Designing a minibinder for a DMP19 domain

A surface rich in carboxylates and amides poses a chemical problem: its groups are already well satisfied by water, and a binder must offer something worth the exchange. Such a site lies on the target here, the DNA mimic protein DMP19 C-terminal domain-containing protein from an Acidobacteriota bacterium.

Target sequence: MKRTDRFVGYSGETANELFSYPPKDQEVSLVQAFREGIQRKAARKGKRAVSHEEQTVLAVTALDQEVNNGGYDQFLRNSSRVFAPIVVESLLRVGCKRRARITERALEALRLPTLTVRKIDAVMRNESTERDQELERCDQMFYKARRSLAKQLYTFLLTNRTRINF

Starting minibinder, 64 residues: MKIIRVRIEGNRLVVRFSGFPPDYDVYFKIVGNDLKPSGLAQKFMSKEILEEIKRKFKEERKKR

Folding the sequences together gives this model.
Amino acid sequence: MKRTDRFVGYSGETANELFSYPPKDQEVSLVQAFREGIQRKAARKGKRAVSHEEQTVLAVTALDQEVNNGGYDQFLRNSSRVFAPIVVESLLRVGCKRRARITERALEALRLPTLTVRKIDAVMRNESTERDQELERCDQMFYKARRSLAKQLYTFLLTNRTRINF
Amino acid sequence: MKIIRVRIEGNRLVVRFSGFPPDYDVYFKIVGNDLKPSGLAQKFMSKEILEEIKRKFKEERKKR
């Protein structure tokens, strides 16, 4: 990879500038940069400035980070839990069918007919050995899924690039 | 990467790190006097960081 093609970290680039980097061997870094650009836009202009496609990227990247660092339990406790109502559909839109099924199973462990932050918080305040064990099983299935989430996310970003603006 | 703070919340130790995204907490399950790692990244944290977390856990438990 030529030096000028190497992405070294987000420093305020626009979406179009990020798309100018070749994705080979740096999808993880580029996807993280897109996440940060969308997050900075949301902070500056409010949530209404975030497109449906951008929200999809935020939900999937939040899930991936949380589950890898602390499991579905952590996803459901951190600020990432705001994405719980949309994350299964978000995974499907990105093409992550296996992870979508695993995540649906994890959310079903809450035994909530409707997912809201308020209801998730109420459930997660209570200890439950059964829920913990089910979430841990879902974590292990998530870790064994081999398809590159970063590559799927980058493909989604590129396919929807007219909806990715920052 | 530095530990900014720890707190006990129910049966979890909640850890805030510098160098992670803002407002990012990492959760450890408390089992007796021990911490049970969860998530893939927690499993592979450096020995030095894990020992500091355990030390701060003991300090935090003493405040209660």

All structures and binding changes here are computed by a model that predicts and judges each variant's interface, and none is measured. Every substitution is made in the binder, and each design is compared with the baseline, the best design so far.

1. Q: Binder Arg12, on strand 2, forms salt bridges with target Asp73 and Asp132 and packs against the like-charged target Arg77. Is R12F predicted to compromise binding? A: Yes, severely. The model cannot place the variant with confidence. A phenyl ring cannot pair with either carboxylate, which probably outweighs any relief from repulsion.

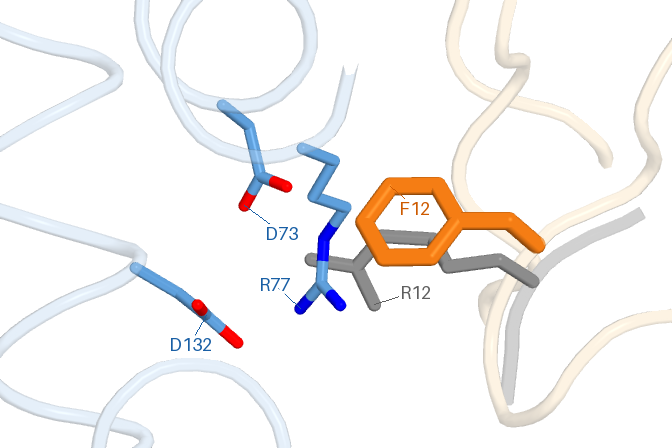
R12F beside target Asp73, Arg77 and Asp132, with the old side chain gray, the new one orange and target residues blue. Here and below, any dashes link polar atoms that lie close in one sampled model; a bond that most other predictions lack is treated as absent in the text.

2. Q: Binder Tyr27, on strand 3, packs against target Gln74 and Arg77, and its backbone hydrogen-bonds to Gln74. Binder Gly39, in a loop, grazes target Val67 through Gly71 and Tyr143. What is the likely effect of Y27R with G39E? A: Likely a loss in binding. No reliable pose emerges. Arginine may repel target Arg77, or glutamate may crowd the loop, but this design cannot separate the two.

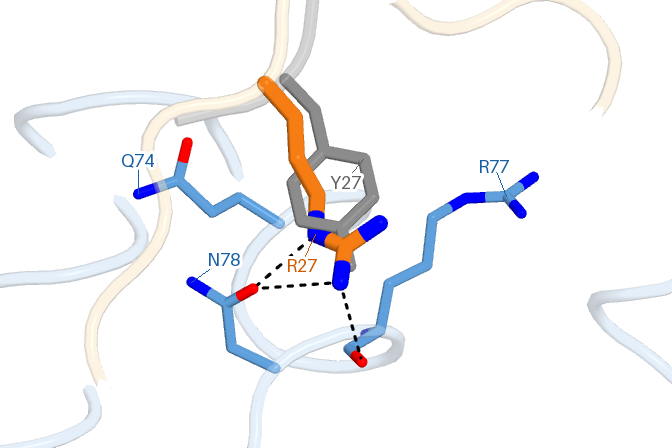
Y27R with target Gln74, Arg77 and Asn78.

3. Q: In a binder loop, Asp23 brushes target Ser79, while the Asp25 backbone hydrogen-bonds to target Gln74 and Asn78. What is the expected affinity change for D23L with D25Q? A: None to speak of. Leu23 finds no steady partner, and Gln25 keeps only the Asn78 bond. Binder Ala41 shifts its backbone bond from target Asn68 to Asn69, Gln42 loses its bond, and Ser38 and Phe44 gain packing on target Gly70 and Asn69, respectively. These changes may cancel, and the baseline stays.

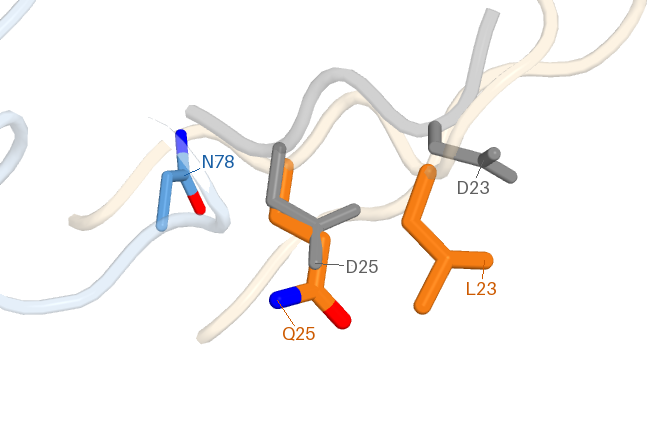
D25Q and D23L, with target Asn78.

4. Q: Binder loop residue Phe20 has no consistent target contact, while Gln42, in another loop, hydrogen-bonds to the backbone of target Asn69. Could F20Y with Q42R weaken the interaction? A: Yes, it likely does. The predicted placement becomes uncertain. Arginine may fit poorly where glutamine meets the backbone, though the added hydroxyl could also matter.

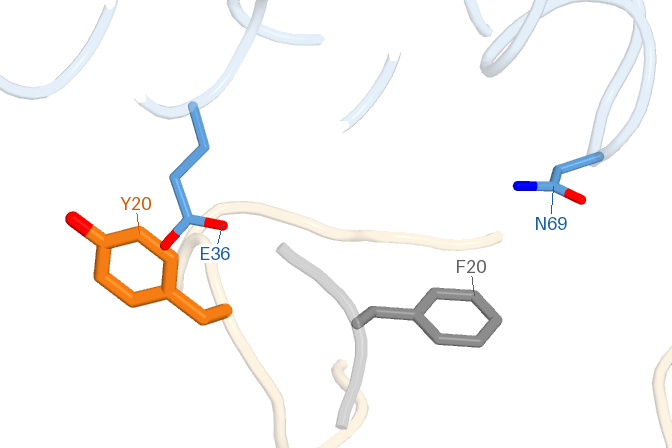
F20Y laid onto the earlier pose, with target Glu36 and Asn69.

5. Q: The baseline's Arg12 bridges target Asp73 and Asp132. Is predicted binding better after R12I, or not? A: It is worse, though the drop is smaller than with phenylalanine. Again there is no dependable pose. Both an aromatic and a branched hydrocarbon fall short, suggesting that these aspartates need a positive partner.

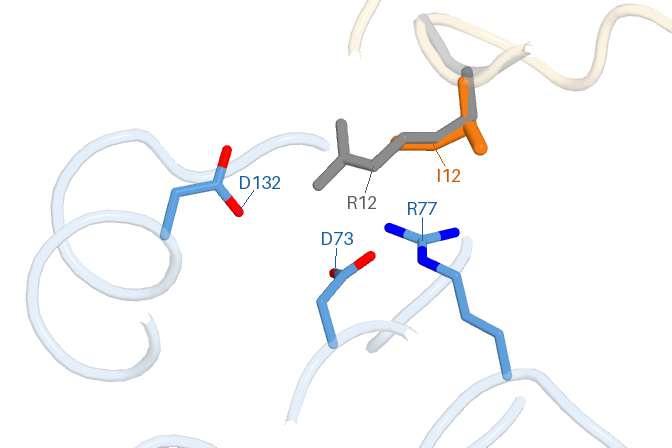
R12I laid onto the earlier pose, with target Asp73, Arg77 and Asp132.

6. Q: Binder Leu40, in a loop, packs against target Tyr143 and shares a backbone hydrogen bond with target Asn68. Is L40F predicted to be beneficial, detrimental or neutral? A: Strongly detrimental. The model settles on no convincing complex. A broad, rigid ring may not fit beside Tyr143 while the backbone bond stays in place.

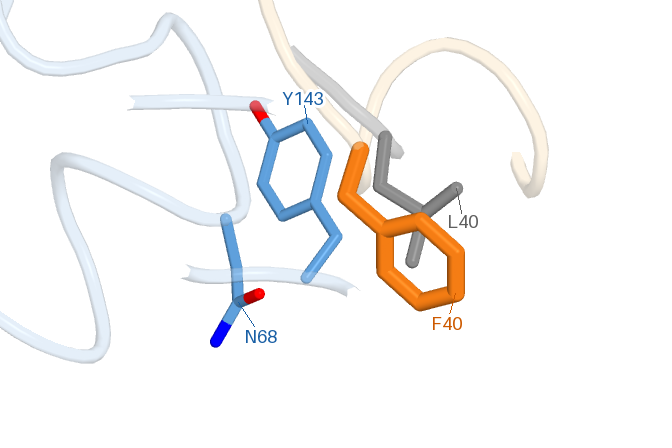
L40F with target Asn68 and Tyr143.

7. Q: Binder Gln42 hydrogen-bonds to the backbone of target Asn69. Is Q42R alone expected to compromise binding? A: Yes, and the pose is again uncertain. Q42R is thus enough for a loss like that in design 4, perhaps because the longer, charged side chain is hard to accommodate.

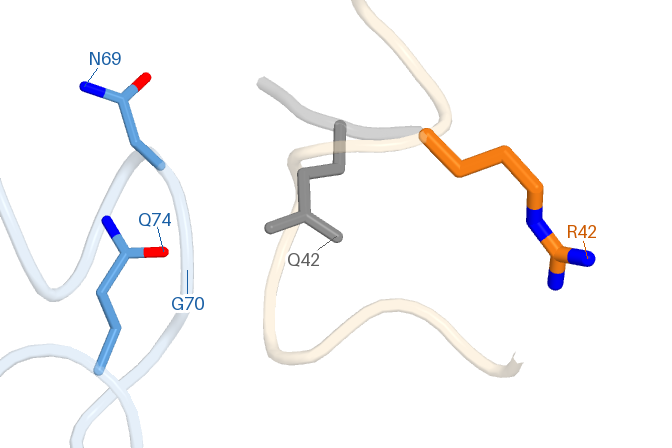
Q42R with target Asn69, Gly70 and Gln74.

8. Q: Binder Gly39 lies lightly against the target's Val67 to Gly71 stretch and Tyr143. What is the likely effect of G39P? A: Likely a large loss in binding. No trustworthy arrangement is found. Proline adds bulk and restricts the backbone, and either could disturb the neighboring bonds to target Asn68.

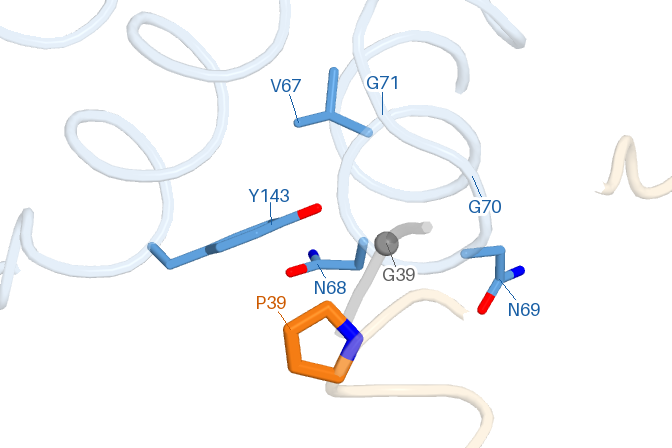
G39P laid onto the earlier pose, with target Val67 through Gly71 and Tyr143.

9. Q: Binder Lys29, on strand 3, forms salt bridges with target Asp132 and Glu136. What is the expected affinity change for K29E? A: A large decrease. The variant has no well-defined position on the target. Reversing the charge presumably turns attraction to both carboxylates into repulsion.

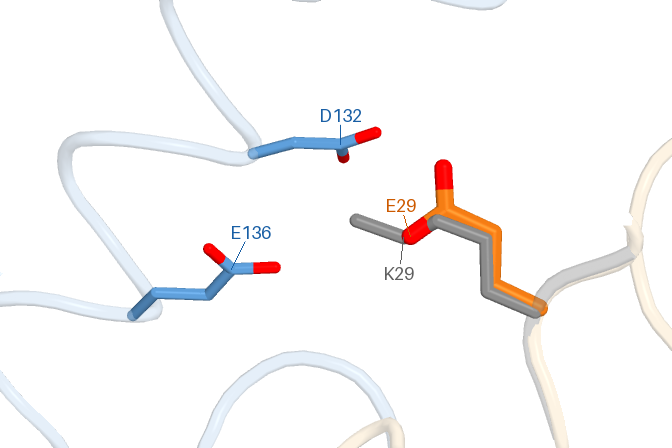
K29E laid onto the earlier pose, with target Asp132 and Glu136.

10. Q: Binder Phe20 lacks a steady target partner, whereas Lys29 pairs with target Asp132 and Glu136. Could F20W with K29E weaken the interaction? A: Yes, it likely weakens it greatly. The pose cannot be trusted. K29E alone gives a large loss, so we learn only that tryptophan does not rescue it.

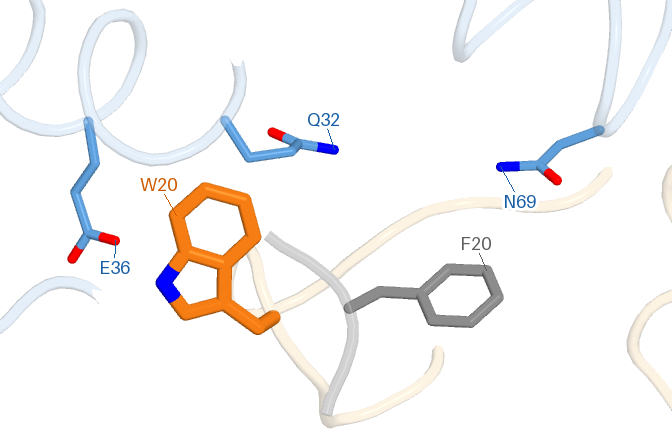
F20W laid onto the earlier pose, with target Gln32, Glu36 and Asn69.

11. Q: Binder Gly39 only skims the target around Asn68 and Tyr143. Is predicted binding better after G39D, or not? A: It is worse, although less so than with proline. The model is unsure where the binder sits. Since every replacement tried here accompanies a loss, glycine's small size or backbone freedom may matter more than its faint contacts suggest.

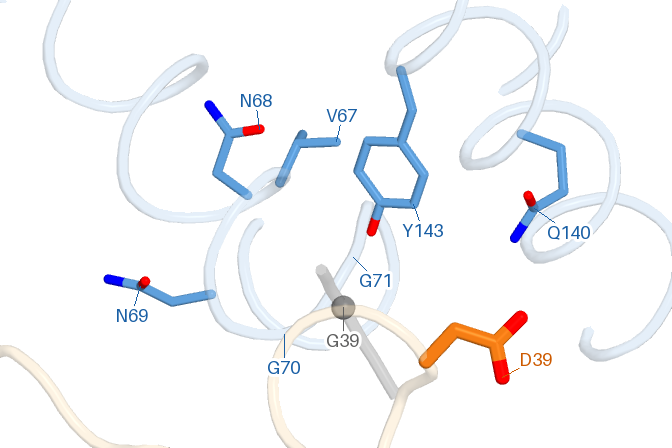
G39D laid onto the earlier pose, with target Val67 through Gly71, Gln140 and Tyr143.

12. Q: On binder strand 3, Val26 makes glancing contact with target Asn69 and Gln74, while Tyr27 packs against target Gln74 and Arg77. Which predicted label fits V26E with Y27F: beneficial, detrimental or neutral? A: Detrimental, by a wide margin. No credible pose remains. Burying a carboxylate could be costly, as could removing the tyrosine hydroxyl, but neither is tested alone.

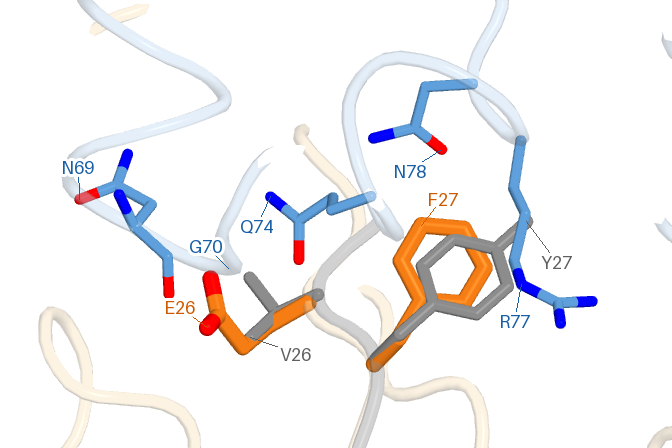
Y27F and V26E laid onto the earlier pose, with target Asn69, Gly70, Gln74, Arg77 and Asn78.

13. Q: Binder Lys29 pairs with target Asp132 and Glu136, and loop residue Ser38 grazes target Asn69 and Gly70. Is K29R with S38E predicted to compromise binding? A: Yes, badly. The complex is too uncertain to read contacts from. Arginine preserves the positive charge, so suspicion falls on a larger, acidic residue near target Gly70, but either substitution could be responsible.

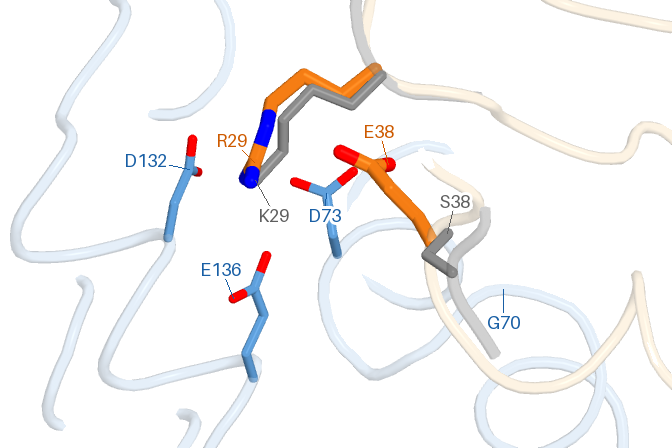
S38E and K29R laid onto the earlier pose, with target Gly70, Asp73, Asp132 and Glu136.

14. Q: Binder Val26 scarcely reaches target Asn69 and Gln74. What is the likely effect of V26Q? A: Likely a large gain in binding. Gln26 packs against target Asn69 and hydrogen-bonds to its backbone and to Gln74. A longer, neutral amide can both donate and accept hydrogen bonds, which apparently outweighs losing the bonds from binder Ala41 to target Asn68 and from binder Gln42 to target Asn69. V26Q enters the baseline.

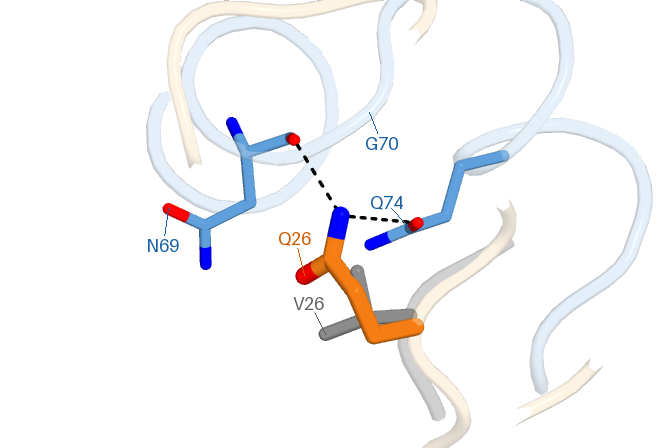
V26Q with target Asn69, Gly70 and Gln74.

15. Q: The binder's Asp25 backbone bonds to target Gln74 and Asn78, and its Gln26 bonds to target Asn69 and Gln74. What is the expected affinity change for D25N with Q26M? A: Essentially none. Asn25 retains only the Asn78 bond, and Met26 packs on Asn69 without hydrogen bonding. In possible compensation, binder Tyr24 gains a bond to target Glu66, and binder Ala41 recovers its backbone bond to target Asn68. Neither substitution is kept.

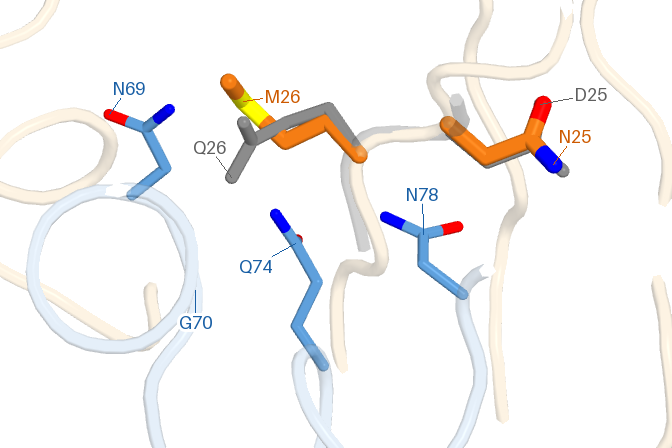
Q26M and D25N, with target Asn69, Gly70, Gln74 and Asn78.

16. Q: Binder Asp25 holds target Gln74 and Asn78 through its backbone. Could D25N alone weaken the interaction? A: Unlikely; it should strengthen it. Asn25 makes the same bonds, so the contacts do not explain the gain, though shedding a negative charge near an acidic surface may help. With Asn25 present, Gln26 thus appears preferable to the methionine of design 15. D25N joins the baseline.

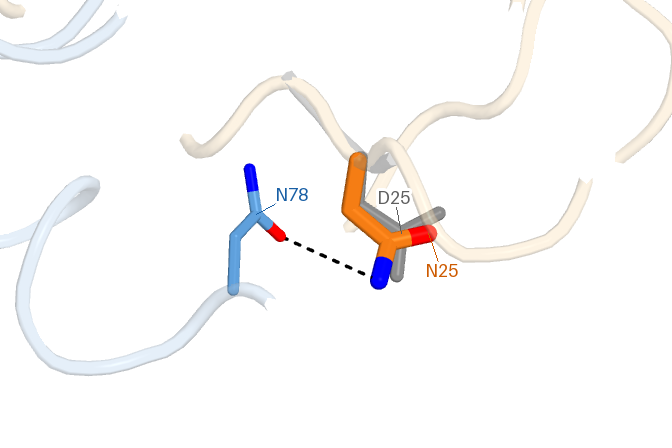
D25N with target Asn78.

17. Q: Binder Tyr27 rests against target Gln74 and Arg77, with a backbone bond to Gln74. Is predicted binding better after Y27Q, or not? A: It is worse. Yet Gln27 keeps those contacts and adds a hydrogen bond to target Asn78, while binder Asp23 gains packing on target Ser79. The contacts do not account for the loss; perhaps the flat ring supports Arg77 better than a flexible amide does. Tyr27 stays.

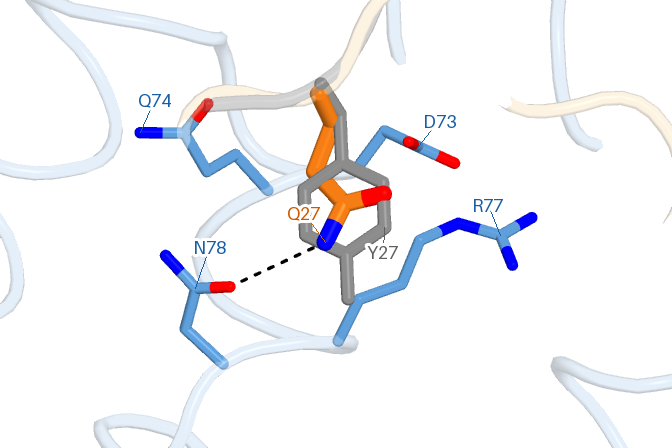
Y27Q with target Asp73, Gln74, Arg77 and Asn78.

18. Q: Binder loop residue Asn11 packs against target Glu127. Binder Leu40 packs against target Tyr143 and bonds backbone to backbone with Asn68. Is N11W with L40R predicted to be beneficial, detrimental or neutral? A: Beneficial. Trp11 keeps the packing and adds a backbone bond to Glu127, which also gains a salt bridge from binder Arg12. Arg40 preserves leucine's contacts and adds packing and another hydrogen bond with Asn68, plausibly because it pairs a flexible stem with a polar tip. Either substitution could drive the gain, and both are carried forward.

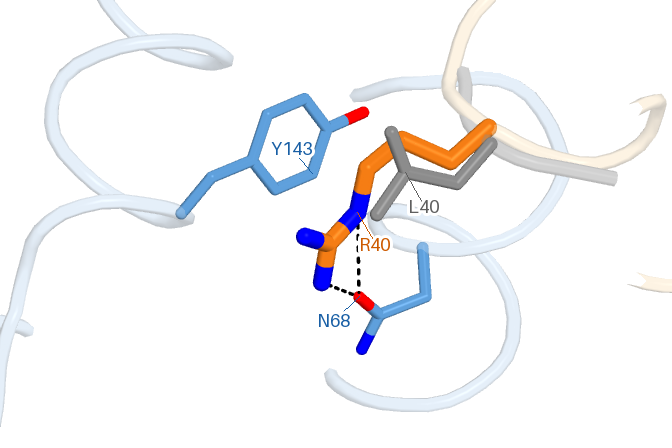
L40R with target Asn68 and Tyr143.

19. Q: Binder Arg40 packs against target Asn68 and Tyr143 and hydrogen-bonds to Asn68. Is R40G predicted to compromise binding? A: Yes, heavily. Gly40 retains only the backbone bond to Asn68, and binder Gln26 loses its bond to target Gln74. The side chain probably provides packing and steadies the loop, although this does not show that arginine beats leucine. The baseline keeps Arg40.

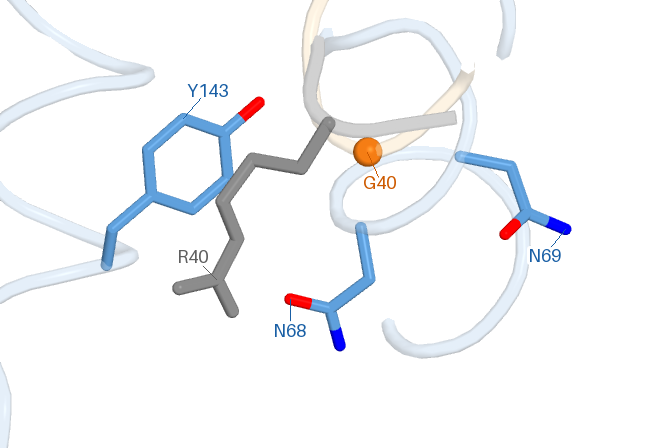
R40G with target Asn68, Asn69 and Tyr143.

The best design overall is design 18, which carries N11W, D25N, V26Q and L40R. It is predicted to bind far better than the start, through a confidently modelled interface.

Final sequence: MKIIRVRIEGWRLVVRFSGFPPDYNQYFKIVGNDLKPSGRAQKFMSKEILEEIKRKFKEERKKR

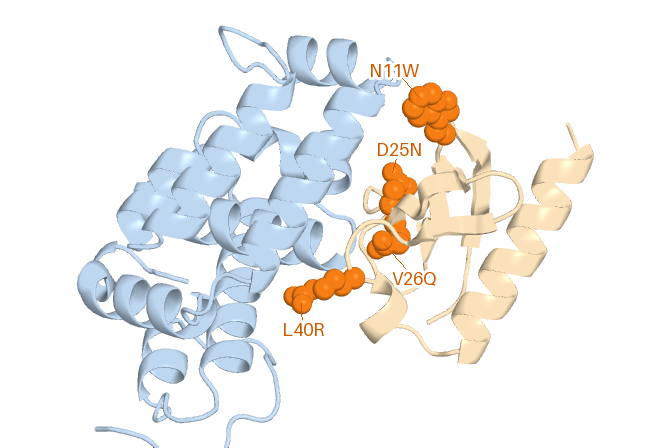
The final complex, with the target pale blue, the binder pale orange and side chains that differ from the start as orange spheres.

What does this target want from a binder? At its acidic patch, the predictions favor positive side chains: binder Arg12 for target Asp73, Glu127 and Asp132, and binder Lys29 for target Asp132. Binder Lys36 also pairs with target Glu136, though it is never varied. At target Asn69 and Gln74, they favor neutral polar groups, above all binder Gln26, flanked by Asn25 and the untested Tyr24. Binder Tyr27 is preferred against target Gln74 and Arg77.

Beside target Asn68 and Tyr143, the predictions favor glycine at binder position 39 and a substantial, flexible side chain at 40. Arg40 fills that role, sharing its credit with Trp11 at target Glu127. They disfavor hydrophobic replacements at binder position 12, a negative charge at 29, glutamine at 27, proline or aspartate at 39, phenylalanine or glycine at 40, and arginine at 42.